An arginine on one of the β-strands of mouse Norrin sat at the centre of this site, where both chains of the starting antibody Fv met it. Other basic side chains surrounded it, and a small hydrophobic patch lay to one side.

Norrin sequence: KTDSSFLMDSQRCMRHHYVDSISHPLYKCSSKMVLLARCEGHCSQASRSEPLVSFSTVLKQPFRSSCHCCRPQTSKLKALRLRCSGGMRLTATYRYILSCHCEECSS

Starting Fv: VH: EVQLVQSGAEVKKPGSSVKVSCKASGYTFTKYKIHWVRQAPGQGLEWIGEIIPIVGVAKYNQKFKDRATLTVDKSTSTAYMELSSLRSEDTAVYYCAREDLDDDDDLFDVWGQGTLVTVSS VL: DIQMTQSPSSVSASVGDRVTITCKASQSVYPFLAWYQQKPGKSPKLLIYKEKGLQSGVPSRFSDSGSGTDFTLTISSLQPEDFATYFCQQLYDKPITFGGGTKVEIK

Structure prediction before any mutation:
């Protein structure tokens, strides 16, 4: 583990709030200013590729790779309701991120 | 006990600025939007704008966007509305009001007591 | 901006009277309209929002109706505590706009 005491806390994997204006792609709706959260920042072993040593006559996999991604750990389901022409109300659902962590990248 | 307590009445000259404070207590300040609304004497209400305290992002009524500035201080749970280039028609009672971010309905469940701003020479 | 035209500007009425207040929007806002009561020297109090009905603690003598651009607040039997100014608020689009108010006075 390298000494990284000079790195700012904002560089590590954590939750950050932001605002987006949400509107429906097809219907004429009033947009809404919505508070959202995202996960971003560094994970200590974000990406690593190492040679594989093989005694096989064919080296099928020359490298082993691992990566760690800053991903949501906990979240809750929230709904956003847009007000649209003709008195219609459309509901969008999304996951509101509560916490973030580093995990192996899937796929 | 949920409260929004605003700063006291102000008398201002035309061309000057006013900054009204709105101190929140009794609830989690960052879970609510703060709206600002004014009411001229004997008149209806007029929406100035809104702000989301956790990020400090504001949206303004176009009528006011060149003169109004909404800010927050999260450490003191206080919202501020500053109106510049004051004119006599800016004489009004200014209210702060909160809206629950989770309800997302533009309904104001708690209002401040109001701040009278008088603009006269 | 959506203009809200409220009428009448004032009503003189007696305790027990039925009082009707109207708001007309410059475009359809149904059902996104709310009604507020404001007593002298006090901040407005939400009475009714069409989509949610009567607010907690609001007497059942208050009701609303409306369609498209035309909305009505009705007080079925006026009580002494109901002498106040009433405003409509459209919630369909920003900027949020209000009616000019109707003052309900003792006859």
């Amino acid at each position: 583990k390298t000494d990284s005491s000079f790195l700012m806390d904002s560089q590590r994997c954590m939750r950050h709030h932001y605002v987006d204006s949400i509107s429906h792609p097809l219907y004429k709706c009033s947009s809404k200013m919505v508070l959202l959260a995202r996960c971003e920042g560094h994970c200590s072993q974000a990406s690593r590729s190492e040679p594989l040593v093989s005694f096989s006559t064919v080296l099928k996999q020359p490298f082993r790779s691992s990566c760690h991604c800053c991903r949501p750990q906990t979240s809750k389901l929230k709904a956003l309701r847009l007000r649209c022409s003709g008195g219609m109300r459309l509901t969008a659902t999304y996951r509101y991120i509560l916490s973030c962590h580093c995990e192996e990248c899937s796929s | 006990e949920v409260q929004l307590v605003q700063s006291g009445a102000e008398v201002k000259k035309p061309g000057s600025s006013v900054k009204v404070s709105c101190k929140a207590s009794g609830y989690t300040f960052t879970k609510y939007k703060i709206h600002w609304v004014r009411q001229a004497p004997g008149q209806g209400l007029e929406w100035i704008g809104e702000i989301i305290p956790i990020v400090g992002v504001a949206k303004y009524n176009q009528k006011f966007k060149d003169r109004a500035t909404l800010t927050v201080d999260k450490s003191t749970s206080t919202a501020y509305m500053e109106l510049s280039s004051l004119r006599s028609e800016d004489t009004a009672v200014y209210y702060c009001a909160r809206e629950d971010l989770d309800d997302d309905d533009d309904l104001f469940d708690v209002w401040g007591q109001g701040t009278l701003v008088t603009v006269s020479s | 901006d959506i203009q809200m035209t409220q009428s009448p500007s004032s009503v003189s009425a007696s305790v027990g009277d039925r009082v009707t207040i109207t708001c007309k929007a410059s475009q359809s806002v149904y059902p996104f309209l709310a009604w507020y009561q404001q007593k002298p020297g006090k901040s407005p109090k939400l009475l009714i929002y069409k989509e949610k009905g009567l607010q907690s603690g609001v007497p059942s003598r208050f009701s609303d109706s409306g369609s498209g651009t035309d909305f009505t607040l009705t007080i079925s039997s006026l009580q002494p505590e109901d002498f106040a100014t009433y405003f409509c608020q459209q919630l369909y689009d920003k900027p949020i706009t209000f009616g000019g108010g109707t003052k309900v006075e003792i006859k």

All structures and binding effects described here were estimated by computation and would have to be confirmed by experiment. Numbering runs sequentially along each chain and follows no antibody scheme. Antibody residues are marked heavy or light, and unmarked residues, including that central Arg83, belong to Norrin.

The first variant combined heavy p.Ile52Val with light p.Tyr92Phe. The isoleucine had covered the hydrophobic patch of Val19, Met33 and Leu35, while the tyrosine lay along Arg83, Cys84 and Ser85. Predicted binding was about the same, so the starting design remained the current lead. Valine reached only Val19, and phenylalanine kept the ring contacts but lost a hydrogen bond to the Ser85 backbone, which seemed dispensable.

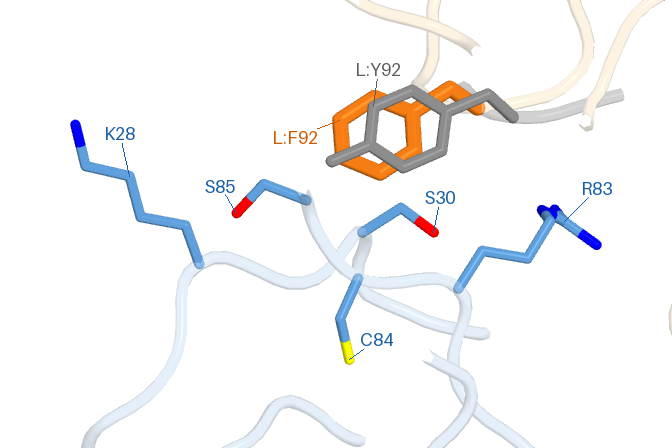
Light p.Tyr92Phe is shown with the old side chain gray, the new one orange, and Norrin residues including Arg83, Cys84 and Ser85 blue. These views use one predicted model apiece and draw its polar contacts as dashes; the text goes by what most predictions agree on, which may be fewer bonds.

Heavy p.Ile52Val was next paired with heavy p.Leu101Trp, at a CDR-H3 leucine that only grazed Leu35. Expected binding hardly moved. Tryptophan spread over Met33, Val34 and Leu35 while the valine fell short of Leu35, so gains and losses may have cancelled.

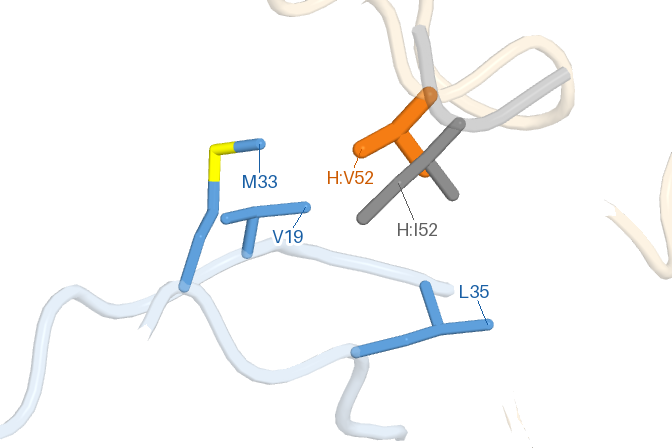
Heavy p.Ile52Val is shown beside Val19, Met33 and Leu35.

Light p.Leu91Glu, p.Tyr92Phe and p.Ile96Thr altered CDR-L3, where the leucine backbone bonded to Arg83, the tyrosine lay alongside, and the isoleucine had no lasting contact. The variant was predicted to bind much as before. Glutamate formed a salt bridge with Arg83, but heavy Asp104 lost its bridge to Lys32, perhaps an even trade.

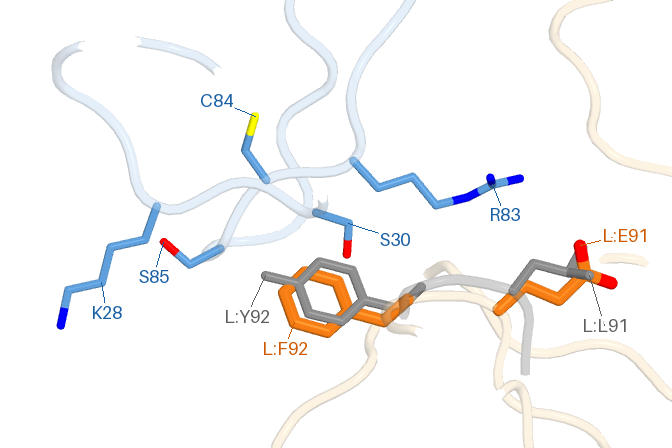
Light p.Tyr92Phe and p.Leu91Glu appear with Ser30, Arg83 and Ser85.

Heavy p.Ile54Leu and p.Glu99Lys came with light p.Phe32Trp. The isoleucine had touched His17 and Leu35, the glutamate nothing consistently, and the phenylalanine Arg83, Gly87 and Arg89. This variant was predicted to bind more tightly and became the current lead. Leucine and tryptophan kept their predecessors' contacts, and the indole added a hydrogen bond to the Cys84 backbone. Although the lysine sat near the like-charged Lys32, heavy Asp104 gained a hold on Arg81. Either the indole bond or a resettled CDR-H3 could have helped.

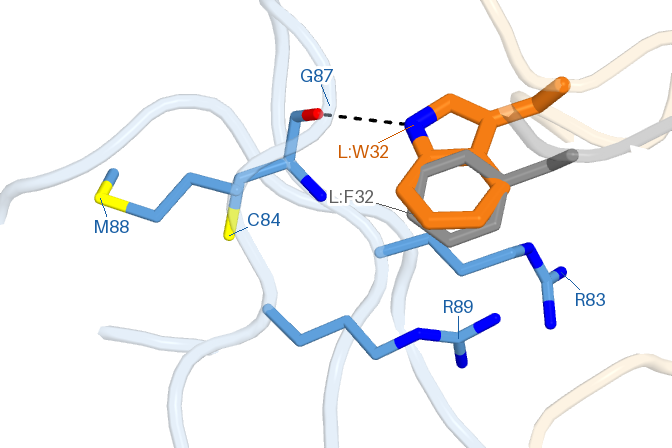
Light p.Phe32Trp is shown among Arg83, Cys84, Gly87 and Arg89.

The next variant carried heavy p.Asp104Glu and p.Asp105Leu with light p.Lys50Tyr. Heavy Asp104 had paired with Lys32 and Arg81, and heavy Asp105 with Arg89, which also lay near the lysine. The set was expected to hurt binding. Glutamate exchanged Lys32 for Arg89, leucine rested against Arg83, and tyrosine found no stable partner. Removing an acid from so basic a surface was a plausible cost.

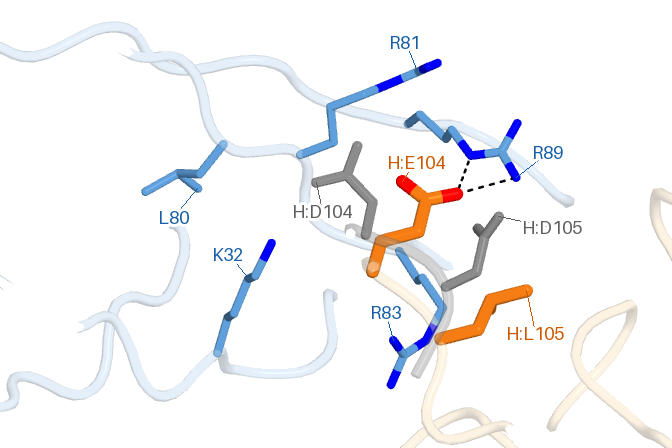
Heavy p.Asp104Glu and p.Asp105Leu appear with Lys32, Arg81, Arg83 and Arg89.

Heavy p.Val57Leu and p.Asp104Trp enlarged a valine touching Val19 and the aspartate between Lys32 and Arg81. The variant was predicted to bind more weakly. Leucine still met Val19, and tryptophan lay against Leu80, Arg81 and Thr91, but that packing apparently could not replace the salt bridges.

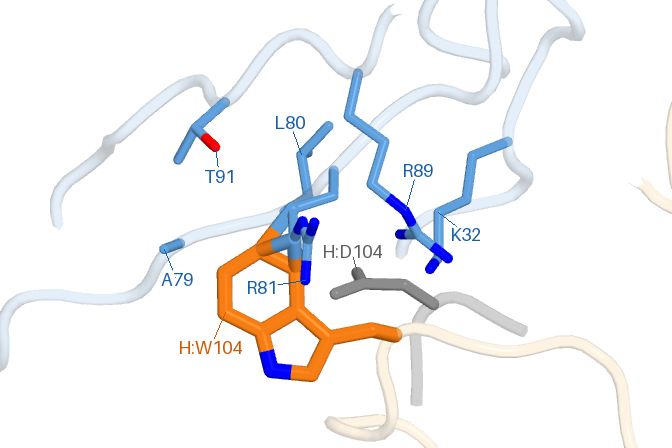
Heavy p.Asp104Trp is shown with Lys32, Leu80, Arg81 and Thr91.

Heavy p.Leu54Ile and light p.Trp32Phe reverted the leucine on His17 and Leu35 and the tryptophan bonded to Cys84. Predicted binding was essentially unchanged, and the current lead stayed. Both residues kept their packing, though the indole bond disappeared. Since only heavy p.Glu99Lys separated this variant from the start, it may have supplied much of the earlier gain, for reasons its contacts did not reveal.

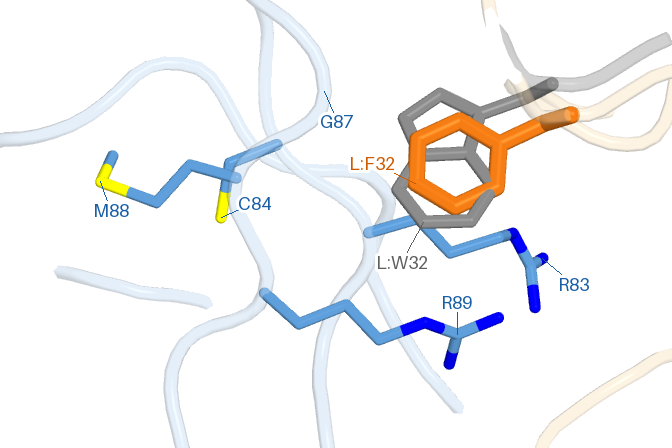
Light p.Trp32Phe is drawn beside Arg83, Cys84 and Gly87.

Light p.Trp32Phe then accompanied light p.Leu91Glu, changing residues hydrogen-bonded to Cys84 and Arg83 respectively. The pair was expected to hurt. Both bonds vanished, and this time the glutamate scarcely reached Arg83. Each mutation had been tolerated in other company, so the cost probably depended on the combination or its surroundings.

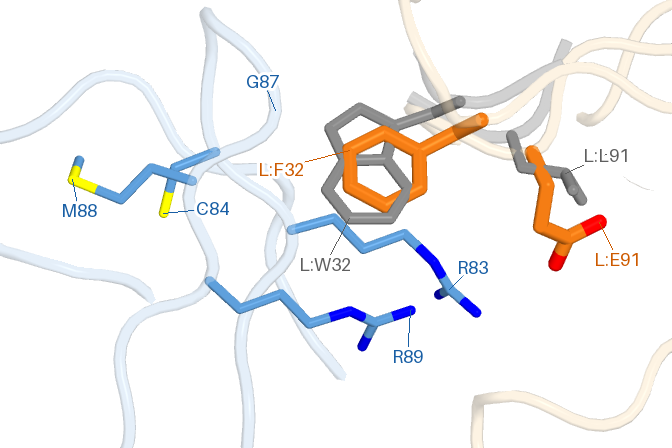
Light p.Trp32Phe and p.Leu91Glu appear with Arg83, Cys84 and Arg89.

Heavy p.Ile52Val and light p.Pro31Leu replaced an isoleucine on Val19 and Met33 and a proline on Gly87. The variant was predicted to bind more tightly, and both mutations were carried forward. Valine retained only Val19, and leucine stayed on Gly87. Elsewhere, heavy Leu101 met Leu35, heavy Asp104 met Leu80, and light Tyr30 met Ser85, suggesting an indirect benefit from loops settling differently.

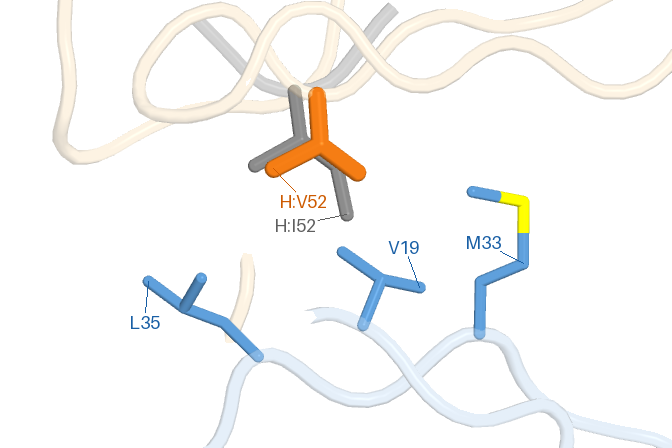
Heavy p.Ile52Val is drawn with Val19, Met33 and Leu35.

Light p.Lys52Arg and p.Tyr92Phe changed a lysine near Arg81 and the tyrosine on Cys84 and Ser85. They were expected to make little difference and were not kept. Arginine made no persistent contact, and phenylalanine reproduced the tyrosine's packing.

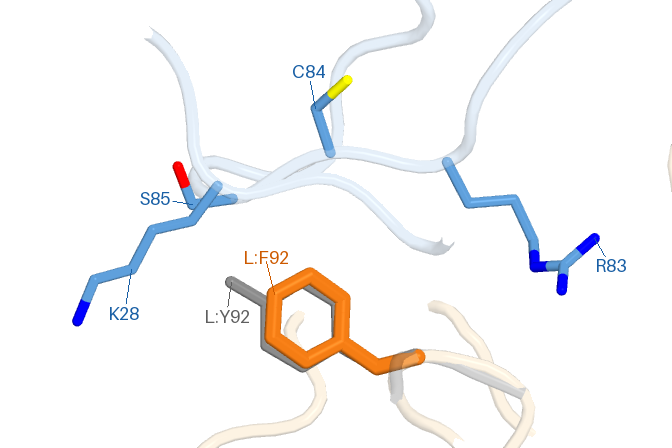
Light p.Tyr92Phe is shown beside Cys84 and Ser85.

The same light p.Tyr92Phe was tried with heavy p.Phe108Met, at a position with no regular Norrin contact. Modelled binding stayed level, leaving the current lead in place. Methionine likewise found no partner, and the new ring's added contact with Lys28 seemed to matter little.

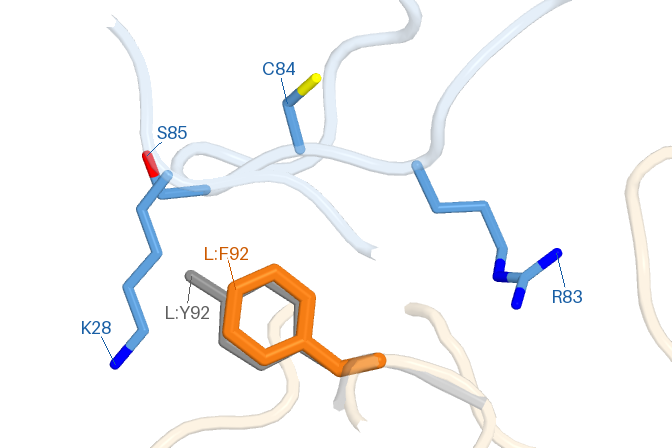
Light p.Tyr92Phe appears with Lys28, Cys84 and Ser85.

Light p.Tyr92Phe was also combined with heavy p.Asp106Gly, which removed an aspartate salt-bridged to Arg83. Predicted binding was similar, and neither was adopted. Glycine hardly reached Arg83, but heavy Asp105 gained a backbone bond to it and the phenylalanine extended to Lys28 and Cys29, possibly compensating.

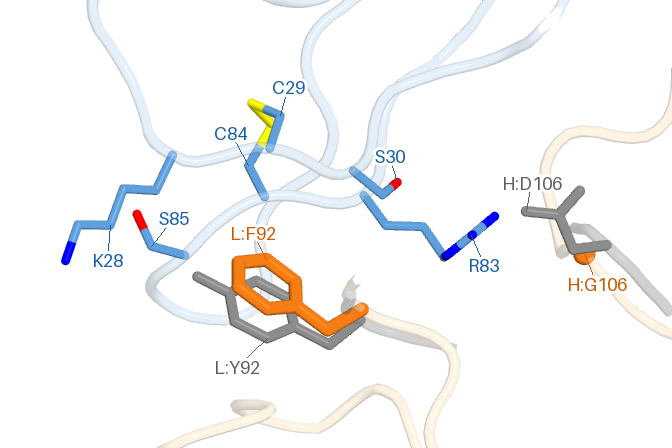
Light p.Tyr92Phe and heavy p.Asp106Gly are shown with Lys28, Cys29 and Arg83.

Heavy p.Asp106Gly next joined light p.Trp32Phe, changing that aspartate and the indole that spanned Arg83, Gly87, Met88 and Arg89 and bonded to Cys84. The expected effect was neutral, and the current lead stood. The salt bridge was gone and the smaller ring kept only Arg83 and Gly87, though new CDR-H3 contacts with Lys32 may have offset this.

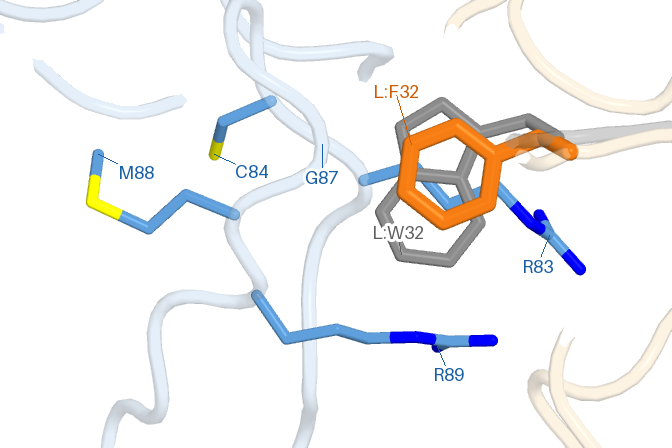
Light p.Trp32Phe is shown among Arg83, Gly87, Met88 and Arg89.

Light p.Trp32Phe was then paired with light p.Lys94Leu, at a lysine that brushed Ser30 and Ser31. This variant was predicted to bind slightly more weakly. Phenylalanine again covered less of the site and leucine had no stable contact, so small losses may have added up.

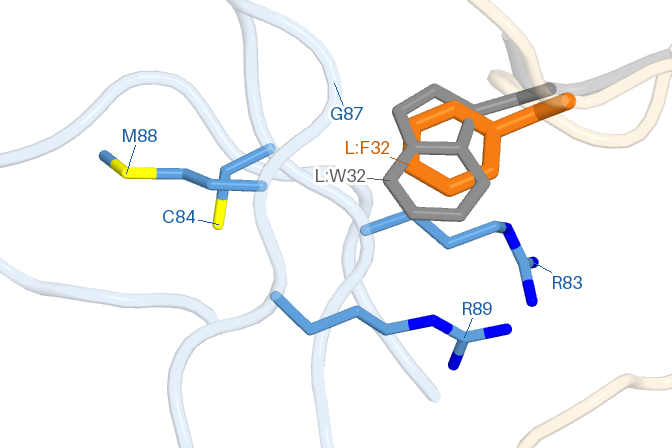
Light p.Trp32Phe appears beside Arg83, Cys84 and Met88.

Heavy p.Glu50Ile, at a glutamate resting on Met33, came with light p.Trp32Met and p.Lys94Tyr at those same two light-chain positions. The variant was predicted to bind far more weakly. The Fv shifted on Norrin, with methionine now against Cys29, Ser30 and Cys84, tyrosine on Ser31 and Met33, and isoleucine still on Met33. Heavy Val52 and heavy Leu54 lost their packing. The displacement probably explained the loss, but no one mutation could be blamed.

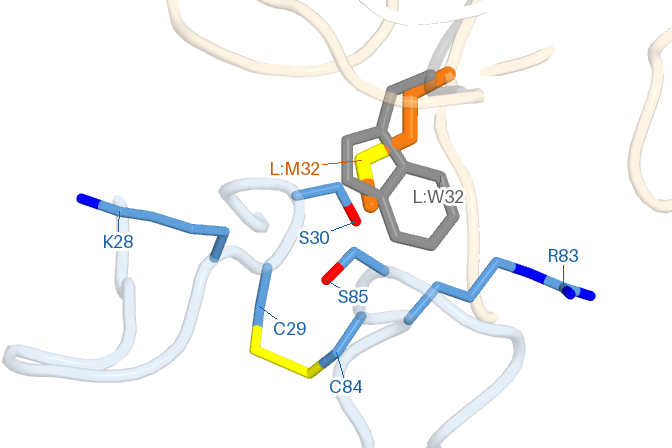
Light p.Trp32Met is shown near Cys29, Ser30 and Cys84, with the old binder laid onto the new pose.

Light p.Leu54Pro and p.Tyr92Phe changed a CDR-L2 leucine without lasting contacts and the tyrosine on Cys84 and Ser85. The pair was expected to help slightly and entered the current lead. Phenylalanine lay against Arg83 and Cys84, and its backbone bonded to Ser30, while proline stayed out of steady contact. However, heavy Asp106 lost its salt bridge and light Trp32 its Cys84 hydrogen bond, so the contacts offered no clear explanation.

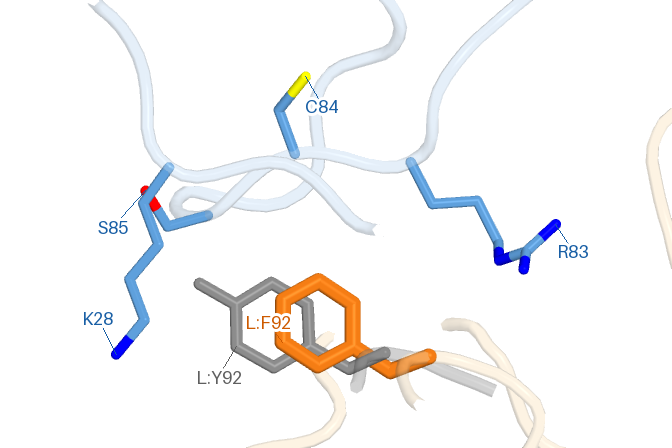
Light p.Tyr92Phe is drawn with Arg83, Cys84 and Ser85.

Heavy p.Val52Ile with light p.Trp32Phe and p.Phe92Tyr reverted the valine on Val19 and both rings against Arg83 and Cys84. The variant was predicted to bind more weakly. Isoleucine regained Met33 and tyrosine Ser85, but light Phe32 missed Cys84 and Met88, and light Leu31 left Gly87. Looser CDR-L1 packing may have outweighed the gains.

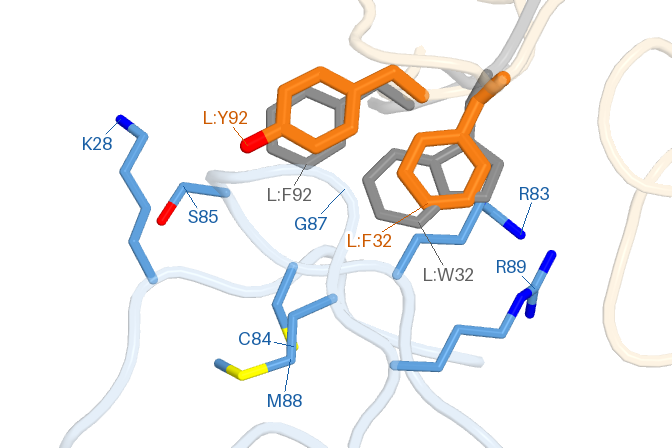
Light p.Phe92Tyr and p.Trp32Phe appear with Arg83, Cys84, Ser85 and Met88.

Heavy p.Val52Ile and p.Leu54Ile altered the residues covering Val19, His17 and Leu35. Predicted binding was about equal, and the current lead was retained. The isoleucines kept those contacts and added Met33, suggesting that this patch accepted similar aliphatic shapes.

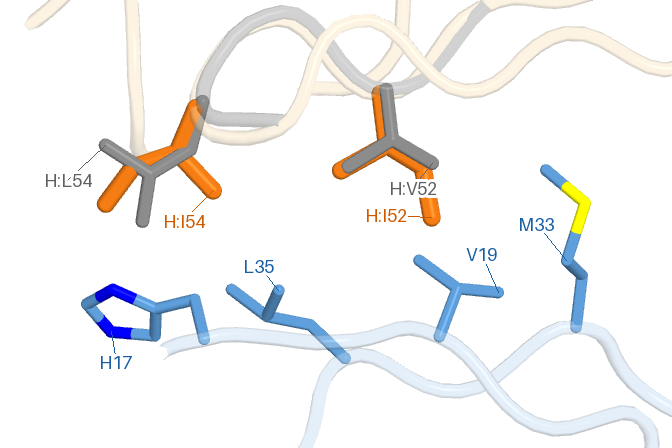
Heavy p.Val52Ile and p.Leu54Ile are shown with His17, Val19, Met33 and Leu35.

Heavy p.Val52Leu and p.Asp104Asn were combined with light p.Phe92Gln. The valine had touched Val19, the aspartate had paired with Lys32, and the ring had covered Arg83 and Cys84. The set was expected to hurt greatly. Leucine added Met33, but asparagine offered Lys32 hydrogen bonding without a charge, and glutamine lost the ring's packing. Losing both the acid and the aromatic surface was the likely cause.

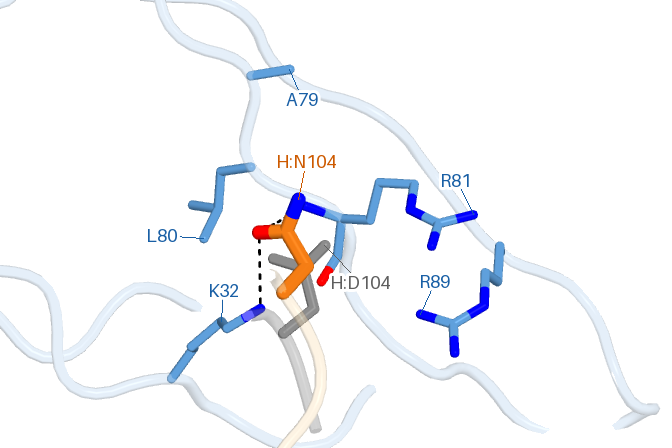
Heavy p.Asp104Asn is drawn beside Lys32, Leu80 and Arg81.

The best design overall carried heavy p.Ile52Val, p.Ile54Leu and p.Glu99Lys with light p.Pro31Leu, p.Phe32Trp, p.Leu54Pro and p.Tyr92Phe. It was predicted to bind far more tightly than the start, with moderate confidence in the modelled interface.

Final Fv: VH: EVQLVQSGAEVKKPGSSVKVSCKASGYTFTKYKIHWVRQAPGQGLEWIGEIVPLVGVAKYNQKFKDRATLTVDKSTSTAYMELSSLRSEDTAVYYCARKDLDDDDDLFDVWGQGTLVTVSS VL: DIQMTQSPSSVSASVGDRVTITCKASQSVYLWLAWYQQKPGKSPKLLIYKEKGPQSGVPSRFSDSGSGTDFTLTISSLQPEDFATYFCQQLFDKPITFGGGTKVEIK

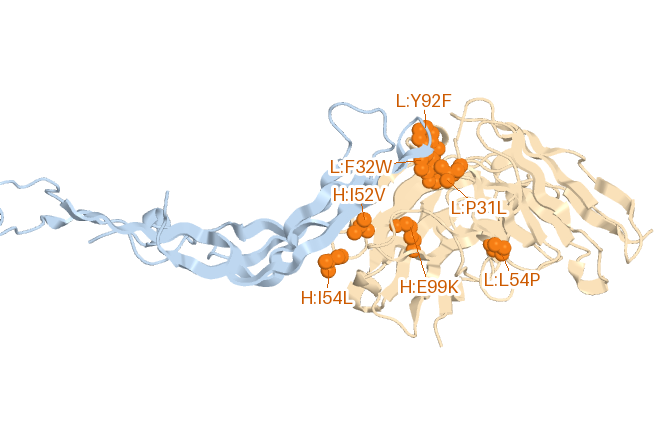
The whole final complex shows Norrin in pale blue and the Fv in pale orange, with side chains that differ from the start as orange spheres.

Taken together, the predictions favored an acidic CDR-H3 facing Norrin's Lys32, Lys78, Arg81, Arg83 and Arg89. Heavy Asp104 had the strongest case, since every variant replacing it fared worse, though always alongside other mutations. Heavy Asp102 and Asp105 supplied further salt bridges, whereas heavy Asp106 appeared expendable. More negative charge was not automatically useful: variants with light Glu91 brought no gain, and the best design carried heavy Lys99.

Around Arg83, Cys84 and Gly87, the predictions favored aromatic rings at light positions 32 and 92. Tryptophan was the safer choice at the former, although phenylalanine sometimes matched it, and either phenylalanine or tyrosine served at the latter. Over His17, Val19, Met33 and Leu35, they favored modest aliphatic side chains at heavy positions 52, 54, 55 and 57, with no evident reward for bulk. The combinations to avoid were those that replaced heavy Asp104, removed either light-chain ring, or pulled CDR-H2 out of its seat on the hydrophobic patch.